The starting design is a 63-residue minibinder with this sequence: MLTIEEKFLKAGVSNLEDAKAYFQENISKLTEKEKRDAYLVLVAFAEGEIKNGEDLYEYAKSQ

Its target is a Planctomycete-type cytochrome C domain-containing protein from a Bdellovibrionales bacterium: MDFLRHLTITLAVLAMVVGCSYRHEKVAQFSGDSFSFASVQRFILQPKCMSCHTGPGSPQGVDLSSYQAVMGSHVVEPFKPDLSRLYDSVMAARMPKGQASLSPQLLDLIRVWIENGAQEGAAVTPLPEIEPTYVSIFQNIFEKRCNGCHNGAHPKTELDLRTYKSLMEFEGDIFKAVDPKDPDSSSLYLNLVNEIMPPSGPLEEKEINAVRDWILAGAKEKEKK

In silico complex, binder last:
Amino acid sequence: MDFLRHLTITLAVLAMVVGCSYRHEKVAQFSGDSFSFASVQRFILQPKCMSCHTGPGSPQGVDLSSYQAVMGSHVVEPFKPDLSRLYDSVMAARMPKGQASLSPQLLDLIRVWIENGAQEGAAVTPLPEIEPTYVSIFQNIFEKRCNGCHNGAHPKTELDLRTYKSLMEFEGDIFKAVDPKDPDSSSLYLNLVNEIMPPSGPLEEKEINAVRDWILAGAKEKEKK
Amino acid sequence: MLTIEEKFLKAGVSNLEDAKAYFQENISKLTEKEKRDAYLVLVAFAEGEIKNGEDLYEYAKSQ
């Protein structure tokens, strides 16, 4: 069965996620690299923003005193930090006024919280550093986002991502899944960067770049020793 | 300025193998948008939406 023929049926970005789901994981606290609203509120909003951005009459109508106020101020676009004025203003160092700009760690805290959906409650697990190896790509991307469908048990999605061998041997209709040192001829990367896969929505840029960089580095299974 | 689909047409691309060759030969010269649109032409050939140069001409017009 032609794997790519099923891709065009799914080019409508509406994900049919039956049996192909990712997991929401809770992240408890900032001190353990938690990227939650509680951490954003505790380490950024309360100490640096709320002296001015609280209640009626807040500058530009931006009230950052609660989750409901933050979301109601329309400064956050869930999943899209680049379209979120909260992140843009602190990343560009326009805010907080009269104070040092936020540290890289605090900027990452806001960015990741928004990237993961800007939820009030339980946070998703932070995106870890992804090494340029199949083992790391498997643990951080394939297992979480892809193996619900790409596991050899689903006849319409013939690519099996569960083993290095099955991935590296997949020929595809257009290009191989992985052509070592050539991401632009590797259908794995091309389907990710062009947002053809996964059906549940595009991967984060960091994840796509990790796949690209892994292929550029020769698509090794694991770290050299 | 020609769209990437029009560039495929001018190159005489009429099948998947021609499209793959054009893509691989020119990818270093393409913008990110052109790379994306070029790969979608390859997908359209692979899936049978475009079967020949006449189909490619119609595809390019619809874009």

All structures here are computed, so every effect on binding is a prediction, not a measurement.

The binder meets the target with its second and third helices. From helix 2, K20 hydrogen-bonds to the backbone of target I174, F23 rests against target F175 and L190, Q24 hydrogen-bonds to target S185, and I27 touches target D184. From helix 3, Y39 lies among target I174, F175, L190, N194 and I196 and hydrogen-bonds to N191. Binder L42 and A46 also cover target I174, while R36 leans on target N194.

Is it correct to say that K20I with E47Y outperforms the starting design? No, predicted binding is on par, and neither edit is kept. Binder I20 stays against target I174 and F175 but lacks lysine's hydrogen bond. The pose shifts, and Y47 makes a backbone hydrogen bond with target T10, whereas E47 only grazed the target. Loss and gain may cancel.

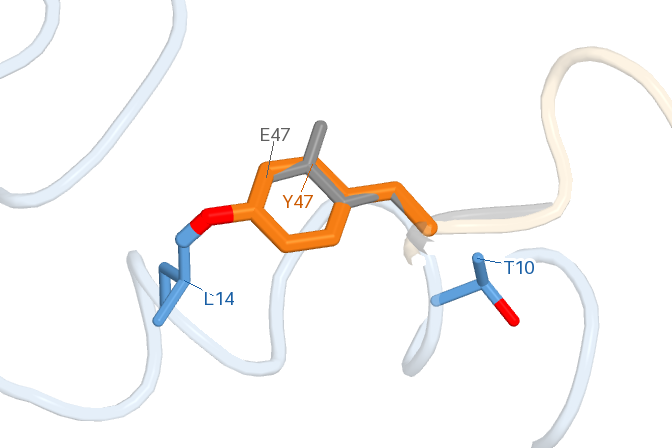
E47Y near target T10 and L14, with the old binder overlaid on the new pose, the old side chain gray, the new one orange and target residues blue. These views use one predicted model apiece and draw its polar contacts as dashes; the discussion ignores those that don't recur across predictions.

Does Y39Q reduce binding to the target? Yes, predicted binding falls sharply. Tyrosine spanned a largely hydrophobic patch while bonding to target N191, and the variant cannot be placed reliably. Glutamine can form hydrogen bonds too, but probably cannot replace the ring's broad nonpolar surface.

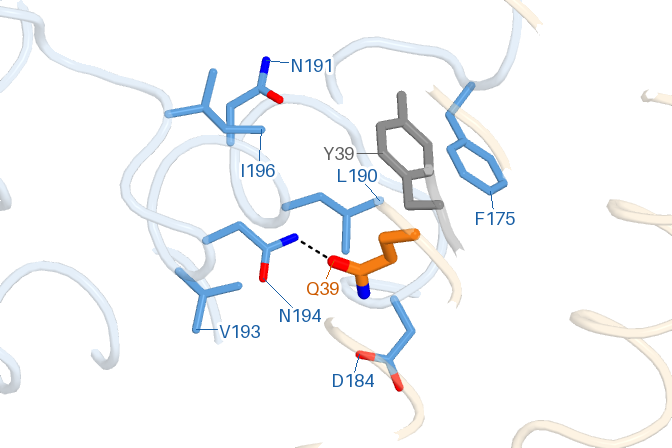
Y39Q among target F175, D184, L190, N191, V193, N194 and I196.

Do K20Q and R36V together hurt binding? Yes, they are predicted to. Binder K20 reached the backbone of target I174, and R36 lay against target N194. Shorter, uncharged replacements may give up these contacts, but the new pose is uncertain and neither edit can be singled out.

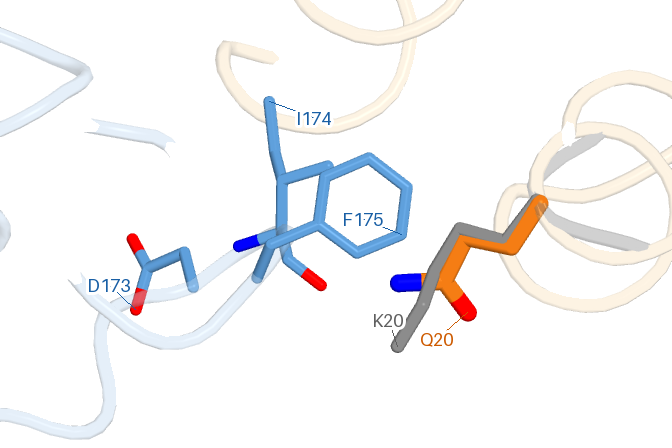
K20Q, overlaid on the earlier pose, near target D173, I174 and F175.

Will F23H let the binder engage the target more strongly? Yes, modelled binding is stronger, and this variant becomes the current lead. As the pose shifts, histidine keeps phenylalanine's contact with target F175, leaves L190 and hydrogen-bonds to the backbone of D184. A compact polar ring seems to suit this border between hydrophobic and polar surface.

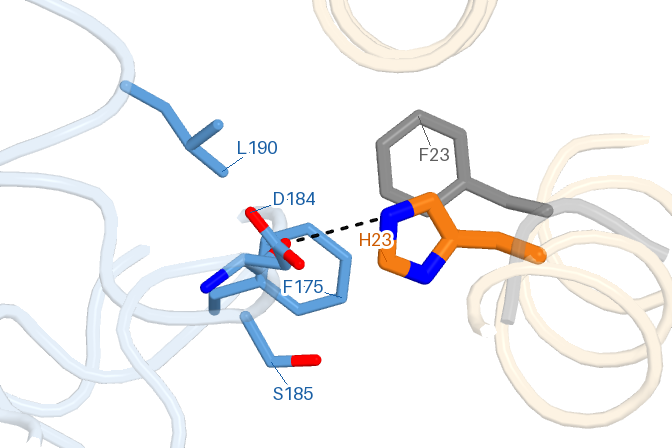
F23H beside target F175, D184, S185 and L190.

Would a K51R variant outcompete the current lead? Plausibly not; they are predicted to be evenly matched, so K51 stays. Neither side chain holds a lasting target contact from this binder loop, and the charge is unchanged.

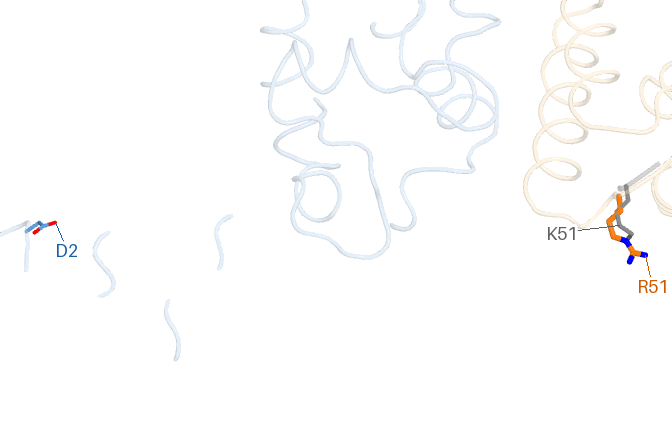
K51R shown with target D2.

Does L42A compromise binding relative to the current lead? Yes, computed binding weakens. Leucine covers both target I174 and F175, whereas alanine reaches only I174. Binder K20 and L40 pick up packing against target I174 and I196 respectively, apparently too little to make up for the missing bulk.

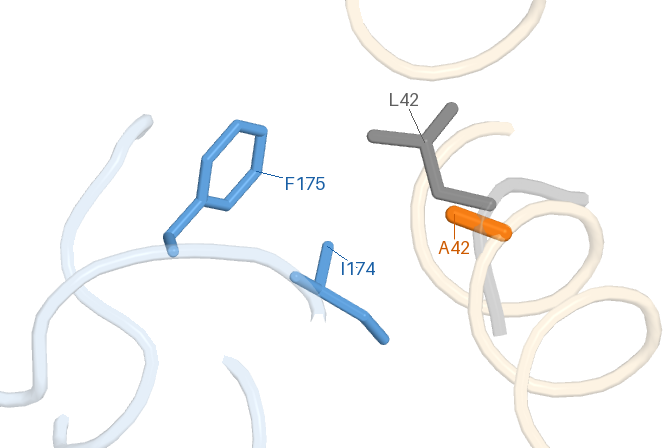
L42A beside target I174 and F175.

Is it fair to say that L16M with K35L outperforms the current lead? No, it is predicted to underperform. Binder position 16, in helix 2, only skims the target either way. In helix 3, L35 still touches target D184 but cannot form lysine's salt bridge with it. That loss is the likelier cause, despite a new salt bridge from E32 to target R212 and a backbone hydrogen bond from R36 to target N194.

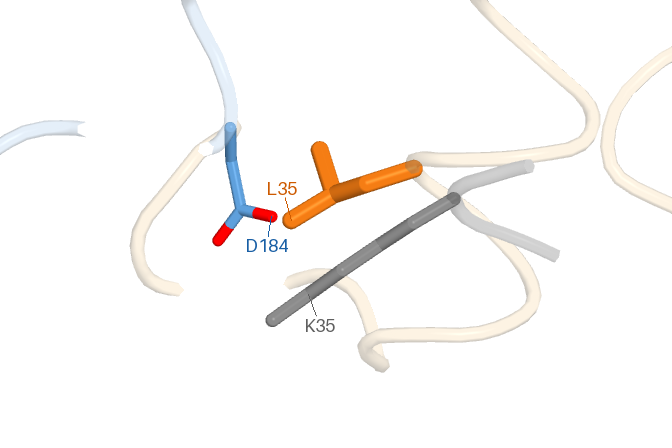
K35L beside target D184.

Does E47H reduce binding? No, predicted binding holds, and the current lead stays. In this pose binder E47 touches target I9, while histidine finds no consistent partner, suggesting that the contact contributes little.

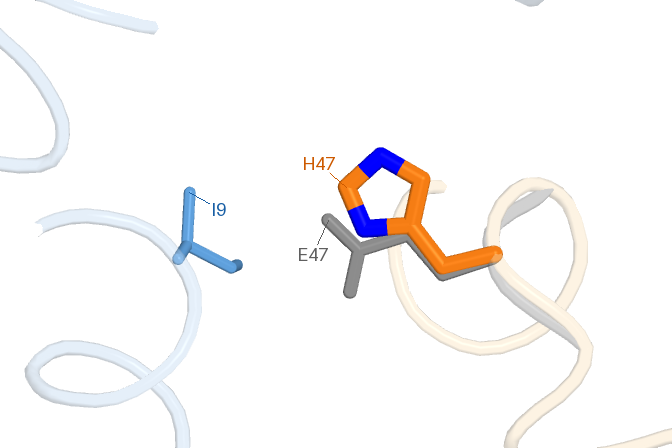
E47H near target I9, with the old binder overlaid on the new pose.

Does pairing K35E with L40I hurt binding? Yes, severely, according to the prediction. Glutamate puts a negative charge where lysine paired with target D184, and isoleucine brings a differently branched side chain where leucine met target N194. Repulsion is a reasonable suspect, but no dependable pose emerges and the two effects cannot be separated.

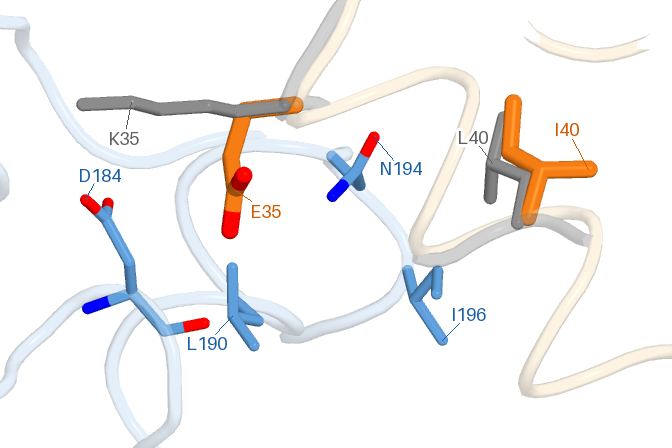
K35E and L40I, overlaid on the earlier pose, near target D184, L190, N194 and I196.

Will Y39F with L40F give a stronger hold on the target? No, a weaker one is expected. Binder F39 still meets target I174, L190 and I196, but loses touch with F175 and has no hydroxyl to offer N191. Binder F40 keeps its contact with target N194 and adds I196. Elsewhere, H23 loses its bond to target D184 and R36 leaves target V193. The missing hydroxyl may matter, though the extra bulk at position 40 could also disturb the fit.

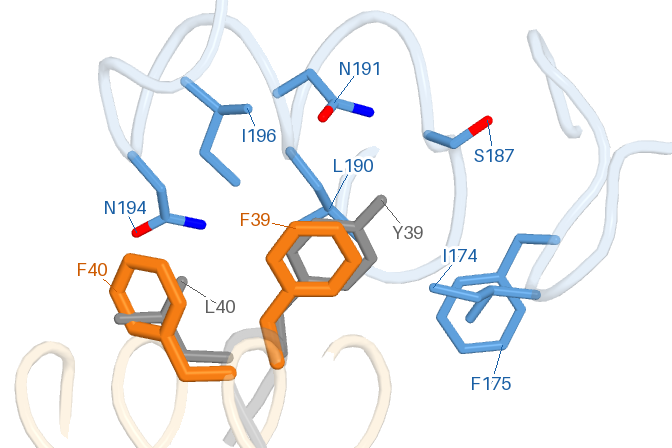
Y39F and L40F among target I174, F175, S187, L190, N191, N194 and I196.

Would a variant with I27K and L42M outcompete the current lead? Plausibly yes; predicted binding improves, and both edits are carried forward. Where isoleucine merely touched target D184, K27 forms a salt bridge with target D182 and a hydrogen bond to S185. Binder M42 preserves leucine's cover of target I174 and F175. R36 also gains a backbone hydrogen bond with target N194, and L40 reaches target I196. Lysine looks well matched to the acidic loop, but this round isolates neither edit.

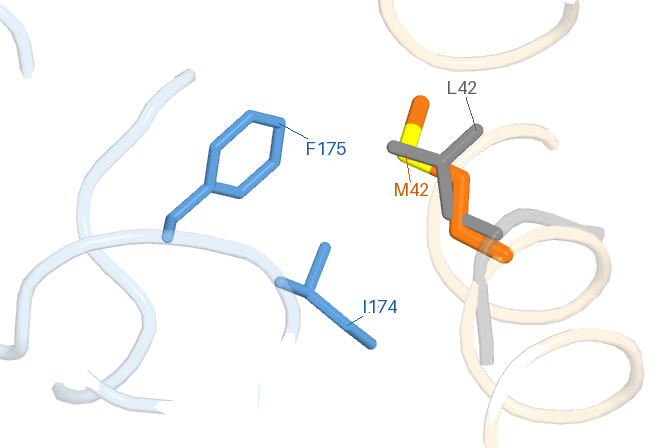
L42M beside target I174 and F175.

Does D37N compromise binding? No, it matches the current lead in the prediction, and is not adopted. Neither residue at this helix 3 position engages the target consistently. The backbone bond between binder R36 and target N194 disappears at no evident cost.

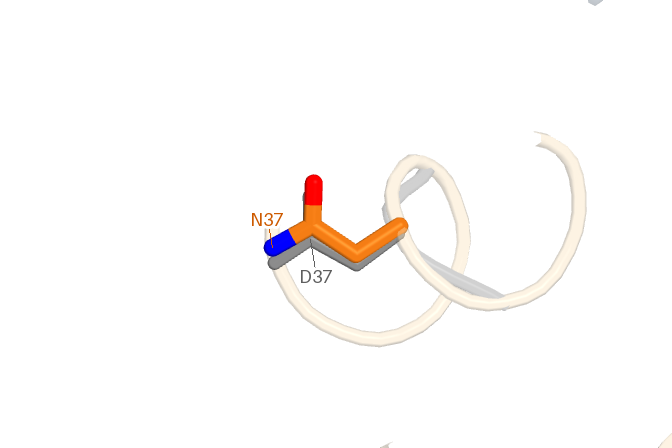
D37N, with the old binder overlaid on the new pose and no target residue close enough to draw.

Is it correct to say that Y39I with L40N outperforms the current lead? No, its predicted binding is far poorer, and no reliable pose is found. Isoleucine lacks both the ring that spread across the hydrophobic patch and the hydroxyl for target N191. Asparagine puts a polar group where leucine met target N194 and I196. Together they probably undermine the center of the interface.

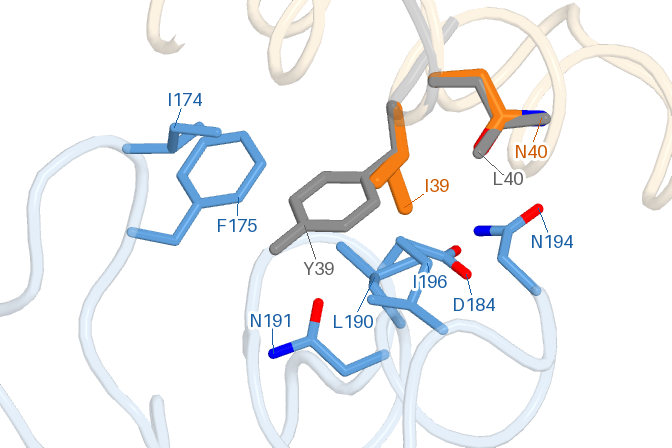
Y39I and L40N, overlaid on the earlier pose, near target I174, F175, D184, L190, N191, N194 and I196.

Does H23W reduce binding? Yes, modelled binding drops. Tryptophan retains histidine's contact with target F175 and its bond to the D184 backbone, and adds packing against D184. Binder R36 loses its backbone bond with target N194, but that loss was tolerated with D37N. The contacts leave the result unexplained, although the ring may simply be too large.

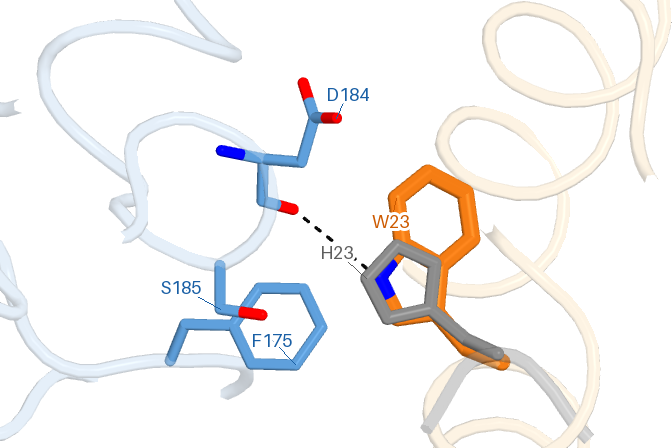
H23W beside target F175, D184 and S185.

Do A38G and I50L together hurt binding? No, they are predicted to help, and both are kept. Neither binder position, 38 in helix 3 or 50 in a loop, has a stable target contact before or after. Elsewhere, K20 gains a hydrogen bond to the backbone of target D173 and packing against I174, and Y39 reaches target S187. Meanwhile H23 and K27 lose their hydrogen bonds to target D184 and S185, respectively. The benefit may be indirect, through a small adjustment within the binder, and cannot be assigned to either edit.

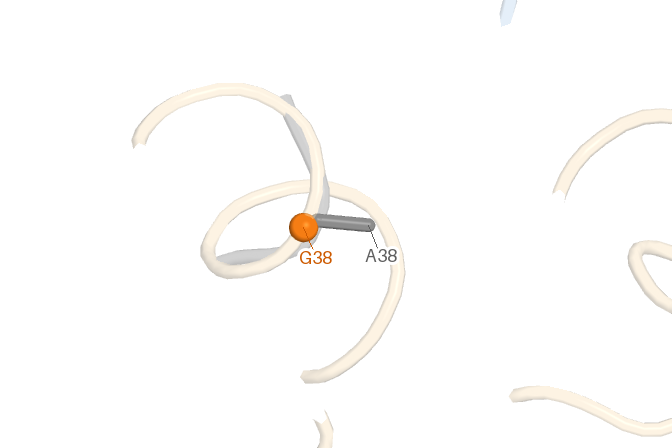
A38G, with the old binder overlaid on the new pose and no target residue close enough to draw.

The best design overall carries F23H, I27K, A38G, L42M and I50L, and is predicted to bind far better than the start, with a confidently modelled interface. Its sequence is: MLTIEEKFLKAGVSNLEDAKAYHQENKSKLTEKEKRDGYLVMVAFAEGELKNGEDLYEYAKSQ

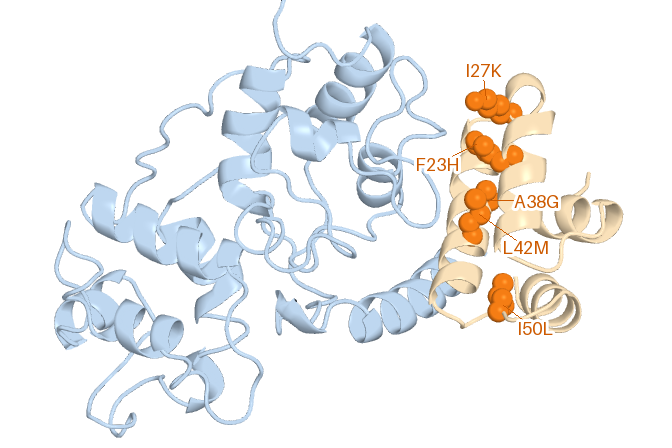
The final complex, with the target pale blue, the binder pale orange and side chains that differ from the start as orange spheres.

What does this target want from a binder? The predictions favor a hydrophobic center built on binder Y39, whose ring lies among target I174, F175, L190 and I196 while its hydroxyl can bond to N191. Beside it, they favor keeping L40 and having leucine or methionine at position 42, long enough to cover both target I174 and F175.

Around that center, they favor a small polar ring at binder position 23 and lysines facing the target's acidic loop: K27 for D182, K35 for D184, and perhaps K20 for the backbone of D173 and I174. Binder positions 37, 47 and 51 tolerate the edits tried. The predictions argue against replacing Y39, shrinking position 42 to alanine or putting tryptophan at 23 and, on the evidence of paired edits alone, against removing or reversing the charge at 35.